Client: The target is the epsilon subunit from the F1 sector of membrane-bound ATP synthase, from Pseudomonadota: MQPGSVTVLADTAIRGQDLDEARALEAKRKAEEHIKSSHGDVDYAQASAELAKAIAKLRVIELTKKAM

The starting antibody Fv, with VH and VL each numbered sequentially, is: VH: QVQLVQSGAEVKKPGSSVKVSCKASGGTFDNFAIGWVRQAPGQGLEWVGSVITIFDEINYARKFQGRVTITADKSSNIAYMELTSLRFEDTAVYYCARLFIVGYSPSSGSIHYAMFVWGQGTTVTVSS VL: QSALTQPPSASGSPGQSVTISCTGTYNDDGFWDAISWYQQHAGKVPKLMIFEVSYRPSGVPDRFSGSKSGNTASLTVSGLQAEDEADYYCSSQTGDNGITVFGGGTKLTVL

Here is the predicted structure of the unmutated complex.
């Protein structure tokens, strides 16, 4: 028998994690497109930094999935 | 502009050690990532290892495991590669290269790097 | 893990196209999606020509193109010029720890 508040919190946490993943994947996609259109080393460095941030988020999400 | 300047040529005896420096300038300091590649005379490119400070990661090619130490000083943007117990076959040009992250495969967790900027190379000669 | 295999040499006449292959037994699509190509003239430092299979860094002529199919990556040099005579290396990264592997290199001769 499930308490309603526990079910709602669990569902909310799952949806939050899916939204975080979707945002991180979109940030990854944008950074990858930026790298592909980059001109010069400074622009590549900026785009690579954007991608590194997205990767850091995705790695945390993947580690959380493995721990579950 | 990203530039990499390496320390000068070294002549070393077998059994000794060498430490090559690589100073990076013109880039983002919190994305300091340096790969090390060597090339023996008349031979191809060979991976030695890398330091990737944003992820606190250091990797070594299996061939060099136990003989190589790669470090980085983030405050000065200098990376170092030290190779110990030198042998005649360690005679090579040692390059550092600035690694940029260019892709990511979430399914495998693989980060894709490319070497956009190369240092001038450091010739290490191991001779008796 | 398997080495990347390249033909030791390739040749073509000015104006022709030459394709250099890079083949391995690694079945991970991530590995093949990360293929880069490097050019090295004799006595010079390597230069990145292609990253992520097919993308040219700024300043690389569009006569250099890359592709992949199955466990083979290819570099095509069209409109071959004398200055294209150099060694060419493919590379990628294995696993999630970022270890780079290089092909054995291909010496391209312009006849």
């Amino acid at each position: 028998m499930q308490p309603g508040s526990v079910t709602v919190l669990a569902d909310t946490a799952i949806r939050g994690q899916d939204l975080d993943e979707a945002r991180a994947l979109e940030a990854k996609r944008k950074a990858e497109e930026h790298i592909k259109s980059s001109h010069g080393d400074v622009d590549y460095a900026q785009a690579s930094a954007e991608l590194a941030k997205a990767i850091a988020k995705l790695r945390v999400i993947e580690l959380t999935k493995k721990a579950m | 502009q990203v530039q990499l300047v390496q320390s000068g040529a070294e002549v070393k005896k077998p059994g000794s050690s060498v430490k090559v420096s690589c100073k990076a300038s013109g880039g983002t300091f919190d994305n300091f990532a340096i790969g090390w590649v060597r090339q023996a005379p008349g031979q191809g490119l060979e991976w030695v290892g890398s330091v990737i400070t944003i992820f606190d990661e250091i990797n070594y090619a299996r061939k060099f495991q136990g003989r190589v130490t790669i470090t980085a000083d983030k405050s000065s943007n200098i990376a170092y590669m030290e190779l110990t117990s030198l042998r005649f076959e360690d005679t090579a040009v040692y390059y550092c290269a600035r690694l940029f992250i260019v892709g990511y495969s979430p399914s495998s967790g693989s980060i894709h790097y490319a070497m956009f900027v190369w240092g001038q190379g450091t010739t290490v000669t191991v001779s008796s | 893990q398997s080495a990347l295999t390249q033909p030791p040499s390739a040749s073509g006449s000015p104006g022709q196209s030459v394709t250099i292959s890079c083949t391995g037994t690694y079945n991970d699509d991530g590995f093949w999606d990360a293929i880069s190509w490097y050019q090295q003239h004799a006595g010079k430092v390597p230069k990145l020509m292609i990253f992520e299979v097919s993308y040219r860094p700024s300043g690389v002529p569009d006569r250099f193109s890359g592709s992949k199919s199955g466990n083979t990556a290819s570099l095509t040099v069209s409109g071959l010029q004398a200055e294209d005579e150099a060694d060419y290396y493919c590379s990628s990264q294995t696993g999630d720890n970022g270890i780079t592997v290089f092909g054995g290199g291909t010496k391209l001769t312009v006849l």

Consultant: Every structure and binding effect described here is computed rather than measured.

Client: The first variant combines VH F32H in CDR-H1 with VH L99G in CDR-H3. Neither original residue keeps a steady contact with the target. What happens?

Consultant: It is predicted to bind more tightly, so both replacements enter the baseline, the best design so far. VH H32 rests against target A45, while G99 makes no steady contact. VH R98 gains a salt bridge to target D41, though VH I101 loses target A52. Removing bulk may let the loops settle against the helix, but neither replacement can be credited alone.

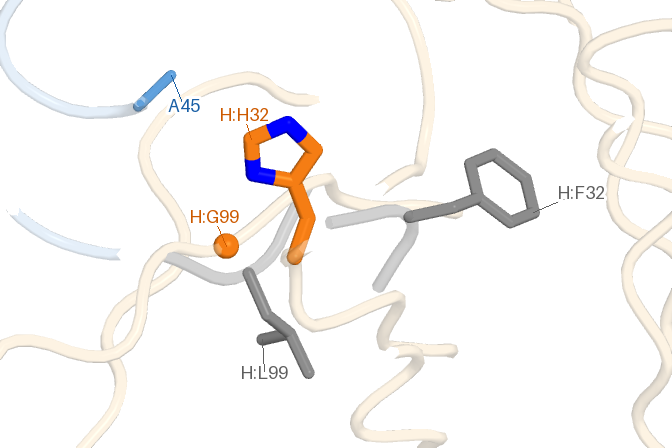
VH F32H and L99G near target A45, with the old binder overlaid on the new pose, old side chains gray, new ones orange and target residues blue. Here and below, any dashes link polar atoms that lie close in one sampled model; the text counts only contacts that most of the models share.

Client: What about VH F100N? This CDR-H3 phenylalanine lies against target Y44, A45 and S48.

Consultant: The prediction is weaker binding than the baseline. N100 only grazes Y44 and S48, and VH V2 loses contact with target D41. A small polar amide probably covers this face of the helix less well than an aromatic ring.

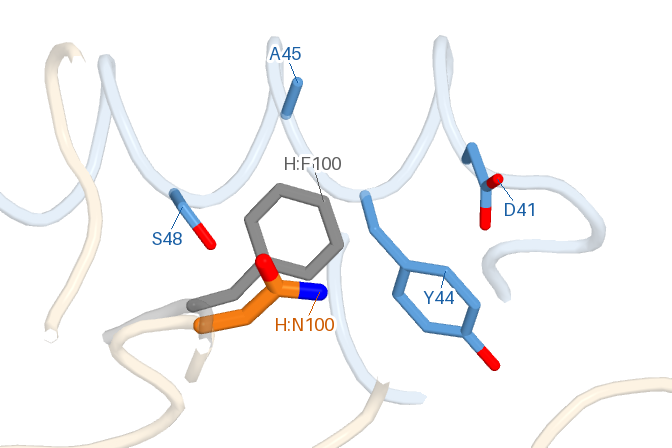
VH F100N with target D41, Y44, A45 and S48.

Client: Suppose CDR-H3 takes both VH G103I and I111W. The glycine brushes target E32, L51 and I55, and the isoleucine sits against I55 and R59.

Consultant: That variant is predicted to bind far more weakly. I103 merely skims E32 and L51, and W111 skims R59. VH I101 picks up target I55, but VH V102 loses target I35. Both replacements add bulk, so crowding is plausible, though either could be responsible.

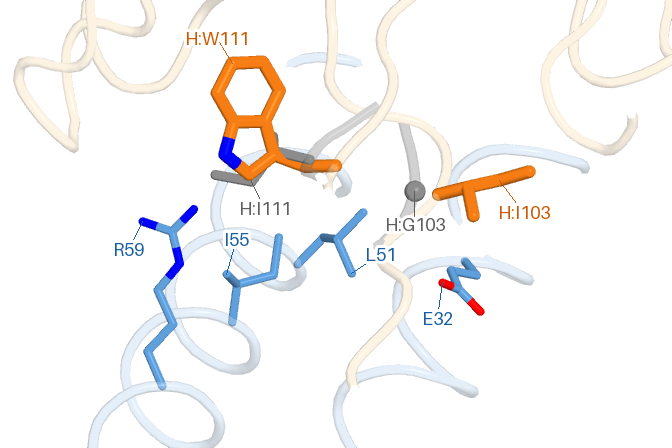
VH G103I and I111W with target E32, L51, I55 and R59.

Client: How do VH H32W and E57Q fare together? H32 touches target A45, and E57, in CDR-H2, forms a salt bridge with target R59.

Consultant: Predicted binding is about the same, and the baseline stands. W32 has no steady contact, Q57 hydrogen-bonds to R59, and VL S58 gains a hydrogen bond to the backbone of target G40. A neutral partner for R59 seems tolerable, at least in this combination.

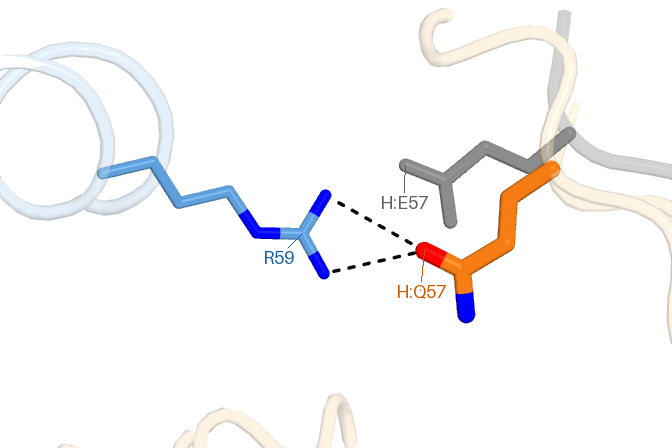
VH E57Q with target R59.

Client: Next comes VH I54D, in CDR-H2, paired with VH F100N. The isoleucine contacts target A52, and the phenylalanine covers Y44, A45 and S48.

Consultant: The pair is predicted to bind about as tightly as the baseline, so it is not kept. D54 hardly reaches A52, while N100 lies against Y44 and S48. VH I101 regains A52 and the VH G109 backbone hydrogen-bonds to target R59, but VH V2 and R98 both lose target D41. Since F100N alone is unfavorable, I54D may be compensating.

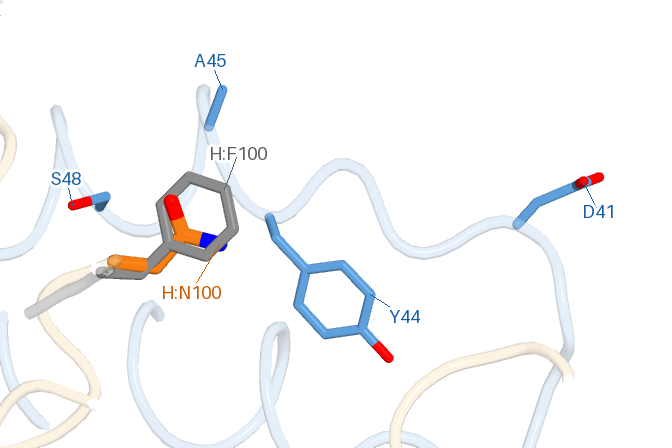
VH F100N with target D41, Y44, A45 and S48.

Client: And VH F55L with Y104M? F55, in CDR-H2, meets target A52, I55 and A56. Y104, in CDR-H3, meets K28, I55 and L58, with a backbone hydrogen bond to E32.

Consultant: There is no clear change in predicted binding. L55 keeps I55 and A56, and M104 keeps K28 and I55. Target D41 loses VH V2 and R98, and K28 loses VH P106. Meanwhile VH H32, I54 and I101 gain target A49, K53 and A52, respectively. Both new side chains are still hydrophobic, which may suffice around I55. The baseline stays.

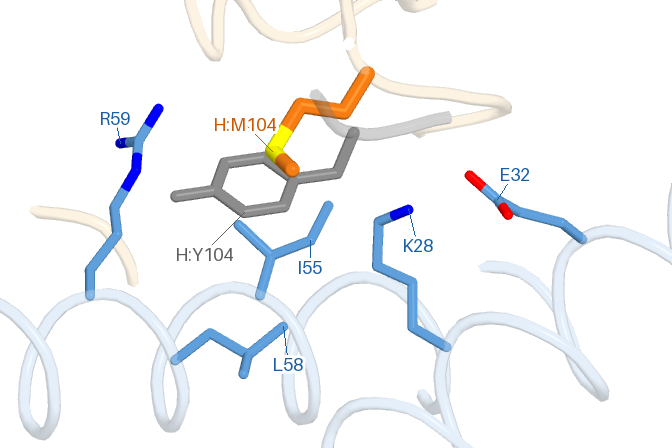
VH Y104M with target K28, E32, I55, L58 and R59.

Client: What if VH F100D replaces the ring that covers target Y44, A45 and S48?

Consultant: Much weaker binding is predicted. D100 retains only S48. VH V2 and R98 lose target D41, and VH F55 loses A52. New contacts from VH I101 to A52, VL F51 to Y44 and VL E52 to K36 do not make up for it. Besides removing the ring, the replacement puts a negative charge near D41, which probably repels it.

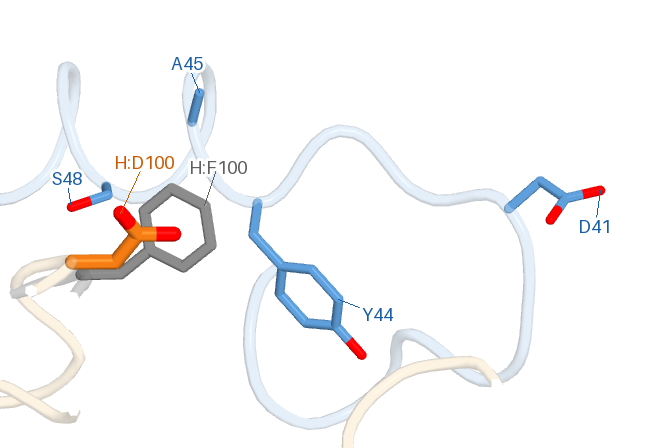
VH F100D with target D41, Y44, A45 and S48.

Client: Does VH N31G matter? This CDR-H1 asparagine rests on target A49.

Consultant: The variant is expected to bind much like the baseline and is not adopted. G31 has only a faint contact with target S48, which suggests that the asparagine side chain contributes little.

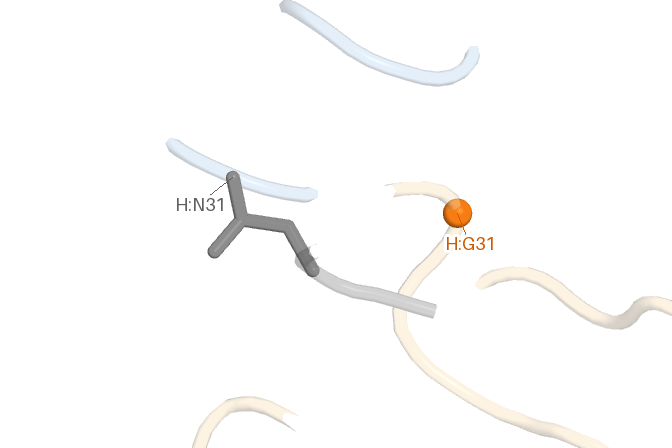
VH N31G, with the old binder overlaid on the new pose and no target residue close enough to draw.

Client: In CDR-L2, VL S58 makes a backbone hydrogen bond to target Y44. What does S58N do?

Consultant: It leaves predicted binding essentially unchanged, and the baseline with it. N58 leans against target H39 and hydrogen-bonds to its backbone. This looks like an even trade of polar contacts beside the target's loop.

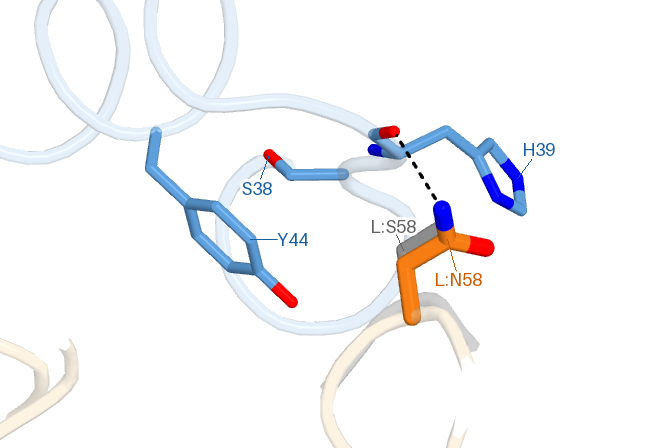
VL S58N with target S38, H39 and Y44.

Client: Take VH E57R together with F116Y. E57 pairs with target R59, and F116, in CDR-H3, lies against target Y44.

Consultant: This one is predicted to bind far more weakly, and in a different pose. R57 has no steady contact, and Y116 lands on target L63. Turning a salt bridge into two facing positive charges is a plausible cause, but the added hydroxyl at VH 116 could matter too.

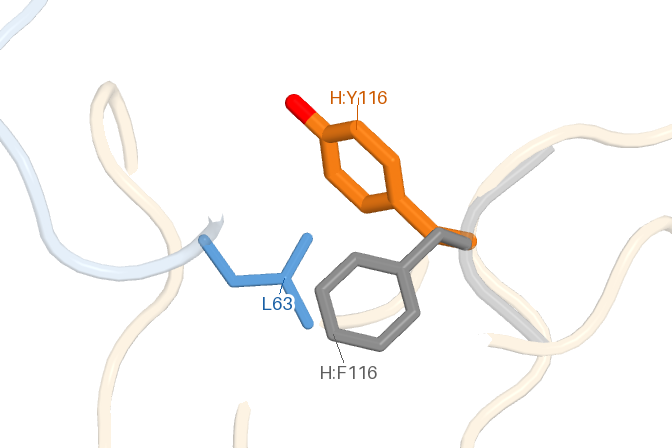
VH F116Y with target L63, the old binder overlaid on the new pose.

Client: How about VH G103N with Y104A? G103 lightly touches target E32, L51 and I55. Y104 contacts K28, I55 and L58, and its backbone bonds to E32.

Consultant: Together they are predicted to bind more weakly. N103 grazes E32 and L51, and A104 keeps only I55. VH P106 loses K28, VH F55 trades target A52 for R59, and the VH G109 backbone bonds to R59. Alanine probably cannot fill the space that tyrosine or methionine does, although losing the glycine may also hurt.

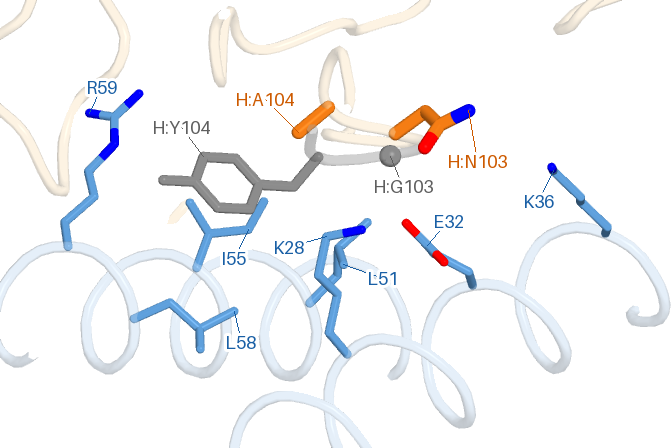
VH G103N and Y104A with target K28, E32, L51, I55 and L58.

Client: What does VH F100Y do where phenylalanine meets target Y44, A45 and S48?

Consultant: Binding is predicted to hold about level, so phenylalanine stays. Y100 preserves those contacts and adds a hydrogen bond to target D41, while VH H32 gains S48 and A49. The ring seems to do the work. A new hydrogen bond can bring little when it merely replaces bonds to water.

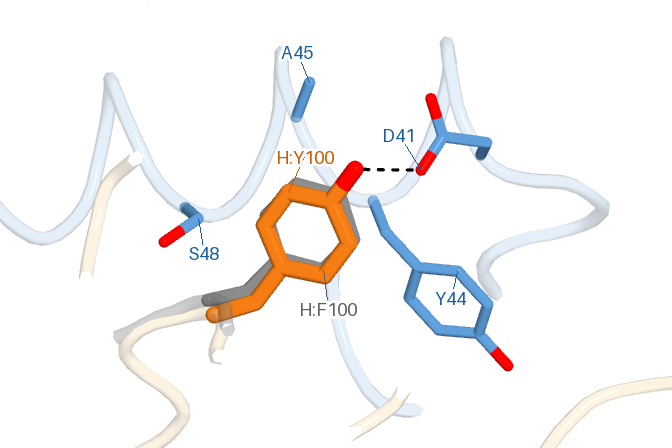
VH F100Y with target D41, Y44, A45 and S48.

Client: And VH I54T, where isoleucine contacts target A52?

Consultant: The variant is predicted to bind more tightly and becomes the baseline. T54 itself scarcely reaches A52. Elsewhere, VH F100 gains target D41 as VH V2 loses it, VL F51 gains target Y44, and VL S58 hydrogen-bonds to the backbone of target G40. A smaller, more polar residue may let the Fv seat better, which also fits the apparent compensation by I54D.

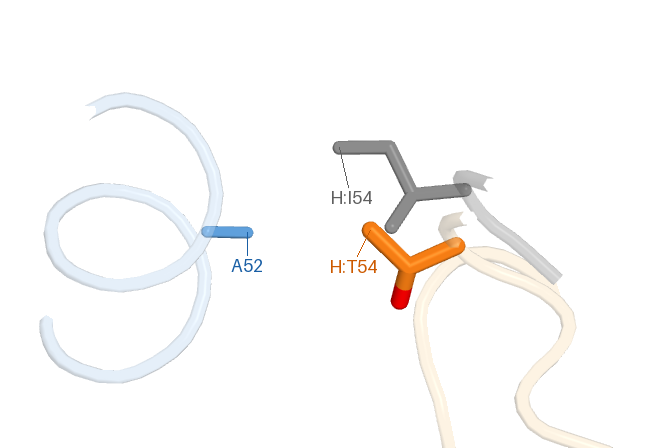
VH I54T with target A52.

Client: VL F51, a framework residue, now touches target I35 and Y44. What comes of F51R?

Consultant: Predicted binding is on a par with the new baseline, which is retained. R51 hydrogen-bonds to the backbone of target I35, K36 and S38, and to Y44, while lying against K36 and Y44. VL S58 loses its bond to G40. The polar gains may just offset that loss and the cost of partly burying a charge.

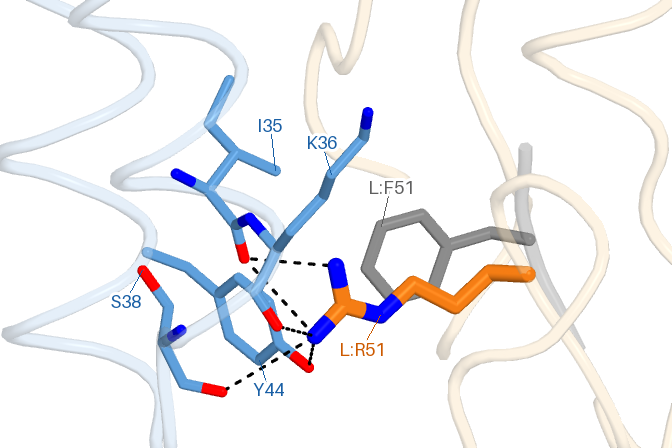
VL F51R with target I35, K36, S38 and Y44.

Client: What about VH F100A with V102M, both in CDR-H3? F100 covers target D41, Y44, A45 and S48, and V102 touches I35.

Consultant: The pair is predicted to bind much more weakly. A100 keeps only Y44, while M102 still meets I35. VH Y104 gains target R59, but VH R98 loses its salt bridge to D41, VL F51 loses I35 and VL S58 loses G40. The missing ring is a likely cause, given the other variants at VH 100, though V102M is never tried alone.

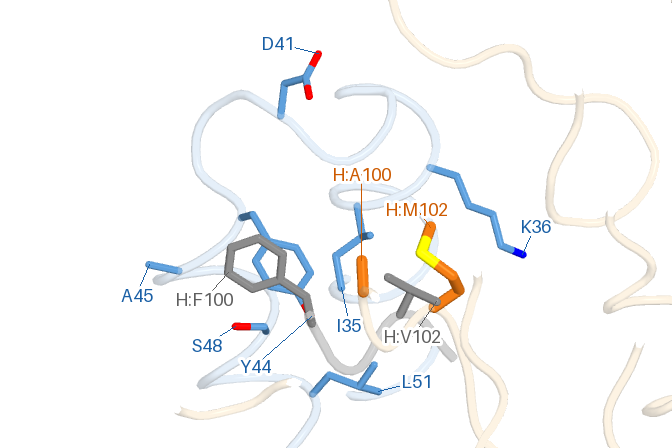
VH F100A and V102M with target I35, D41, Y44, A45 and S48.

Client: Which design comes out best overall?

Consultant: The one carrying VH F32H, I54T and L99G. It is predicted to bind far more tightly than the start, with moderate confidence in the modelled interface. Its sequence is: VH: QVQLVQSGAEVKKPGSSVKVSCKASGGTFDNHAIGWVRQAPGQGLEWVGSVITTFDEINYARKFQGRVTITADKSSNIAYMELTSLRFEDTAVYYCARGFIVGYSPSSGSIHYAMFVWGQGTTVTVSS VL: QSALTQPPSASGSPGQSVTISCTGTYNDDGFWDAISWYQQHAGKVPKLMIFEVSYRPSGVPDRFSGSKSGNTASLTVSGLQAEDEADYYCSSQTGDNGITVFGGGTKLTVL

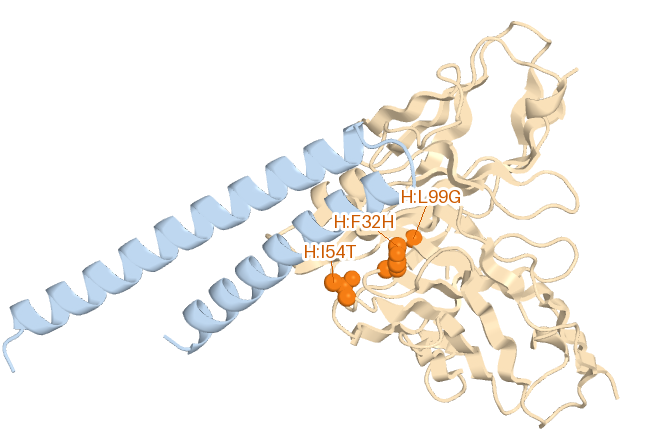
The final complex, with the target pale blue, the binder pale orange and the side chains that differ from the start as orange spheres.

Client: So what does this target want from a binder?

Consultant: The predictions favor hydrophobic coverage of its helices, mostly by CDR-H3. The clearest preference is for an aromatic ring at VH 100, against target Y44, A45 and S48. VH I101 and V102 cover target L51 and I35. Sizeable hydrophobic residues at VH 55 and 104 suit the area around target I55, though they need not be aromatic. In the final model, salt bridges from VH R98 to target D41 and from VH E57 to target R59 flank this surface, and glutamine appears acceptable at VH 57.

The predicted gains come from smaller residues that touch the target little: threonine at VH 54, and histidine at VH 32 together with glycine at VH 99. Extra hydrogen bonds from VH 100 or VL 51 bring no clear benefit.

The predictions argue against small or acidic residues at VH 100. On the less certain evidence of paired replacements, they also argue against added bulk at VH 103 and 111, alanine at VH 104, and a positive charge facing target R59.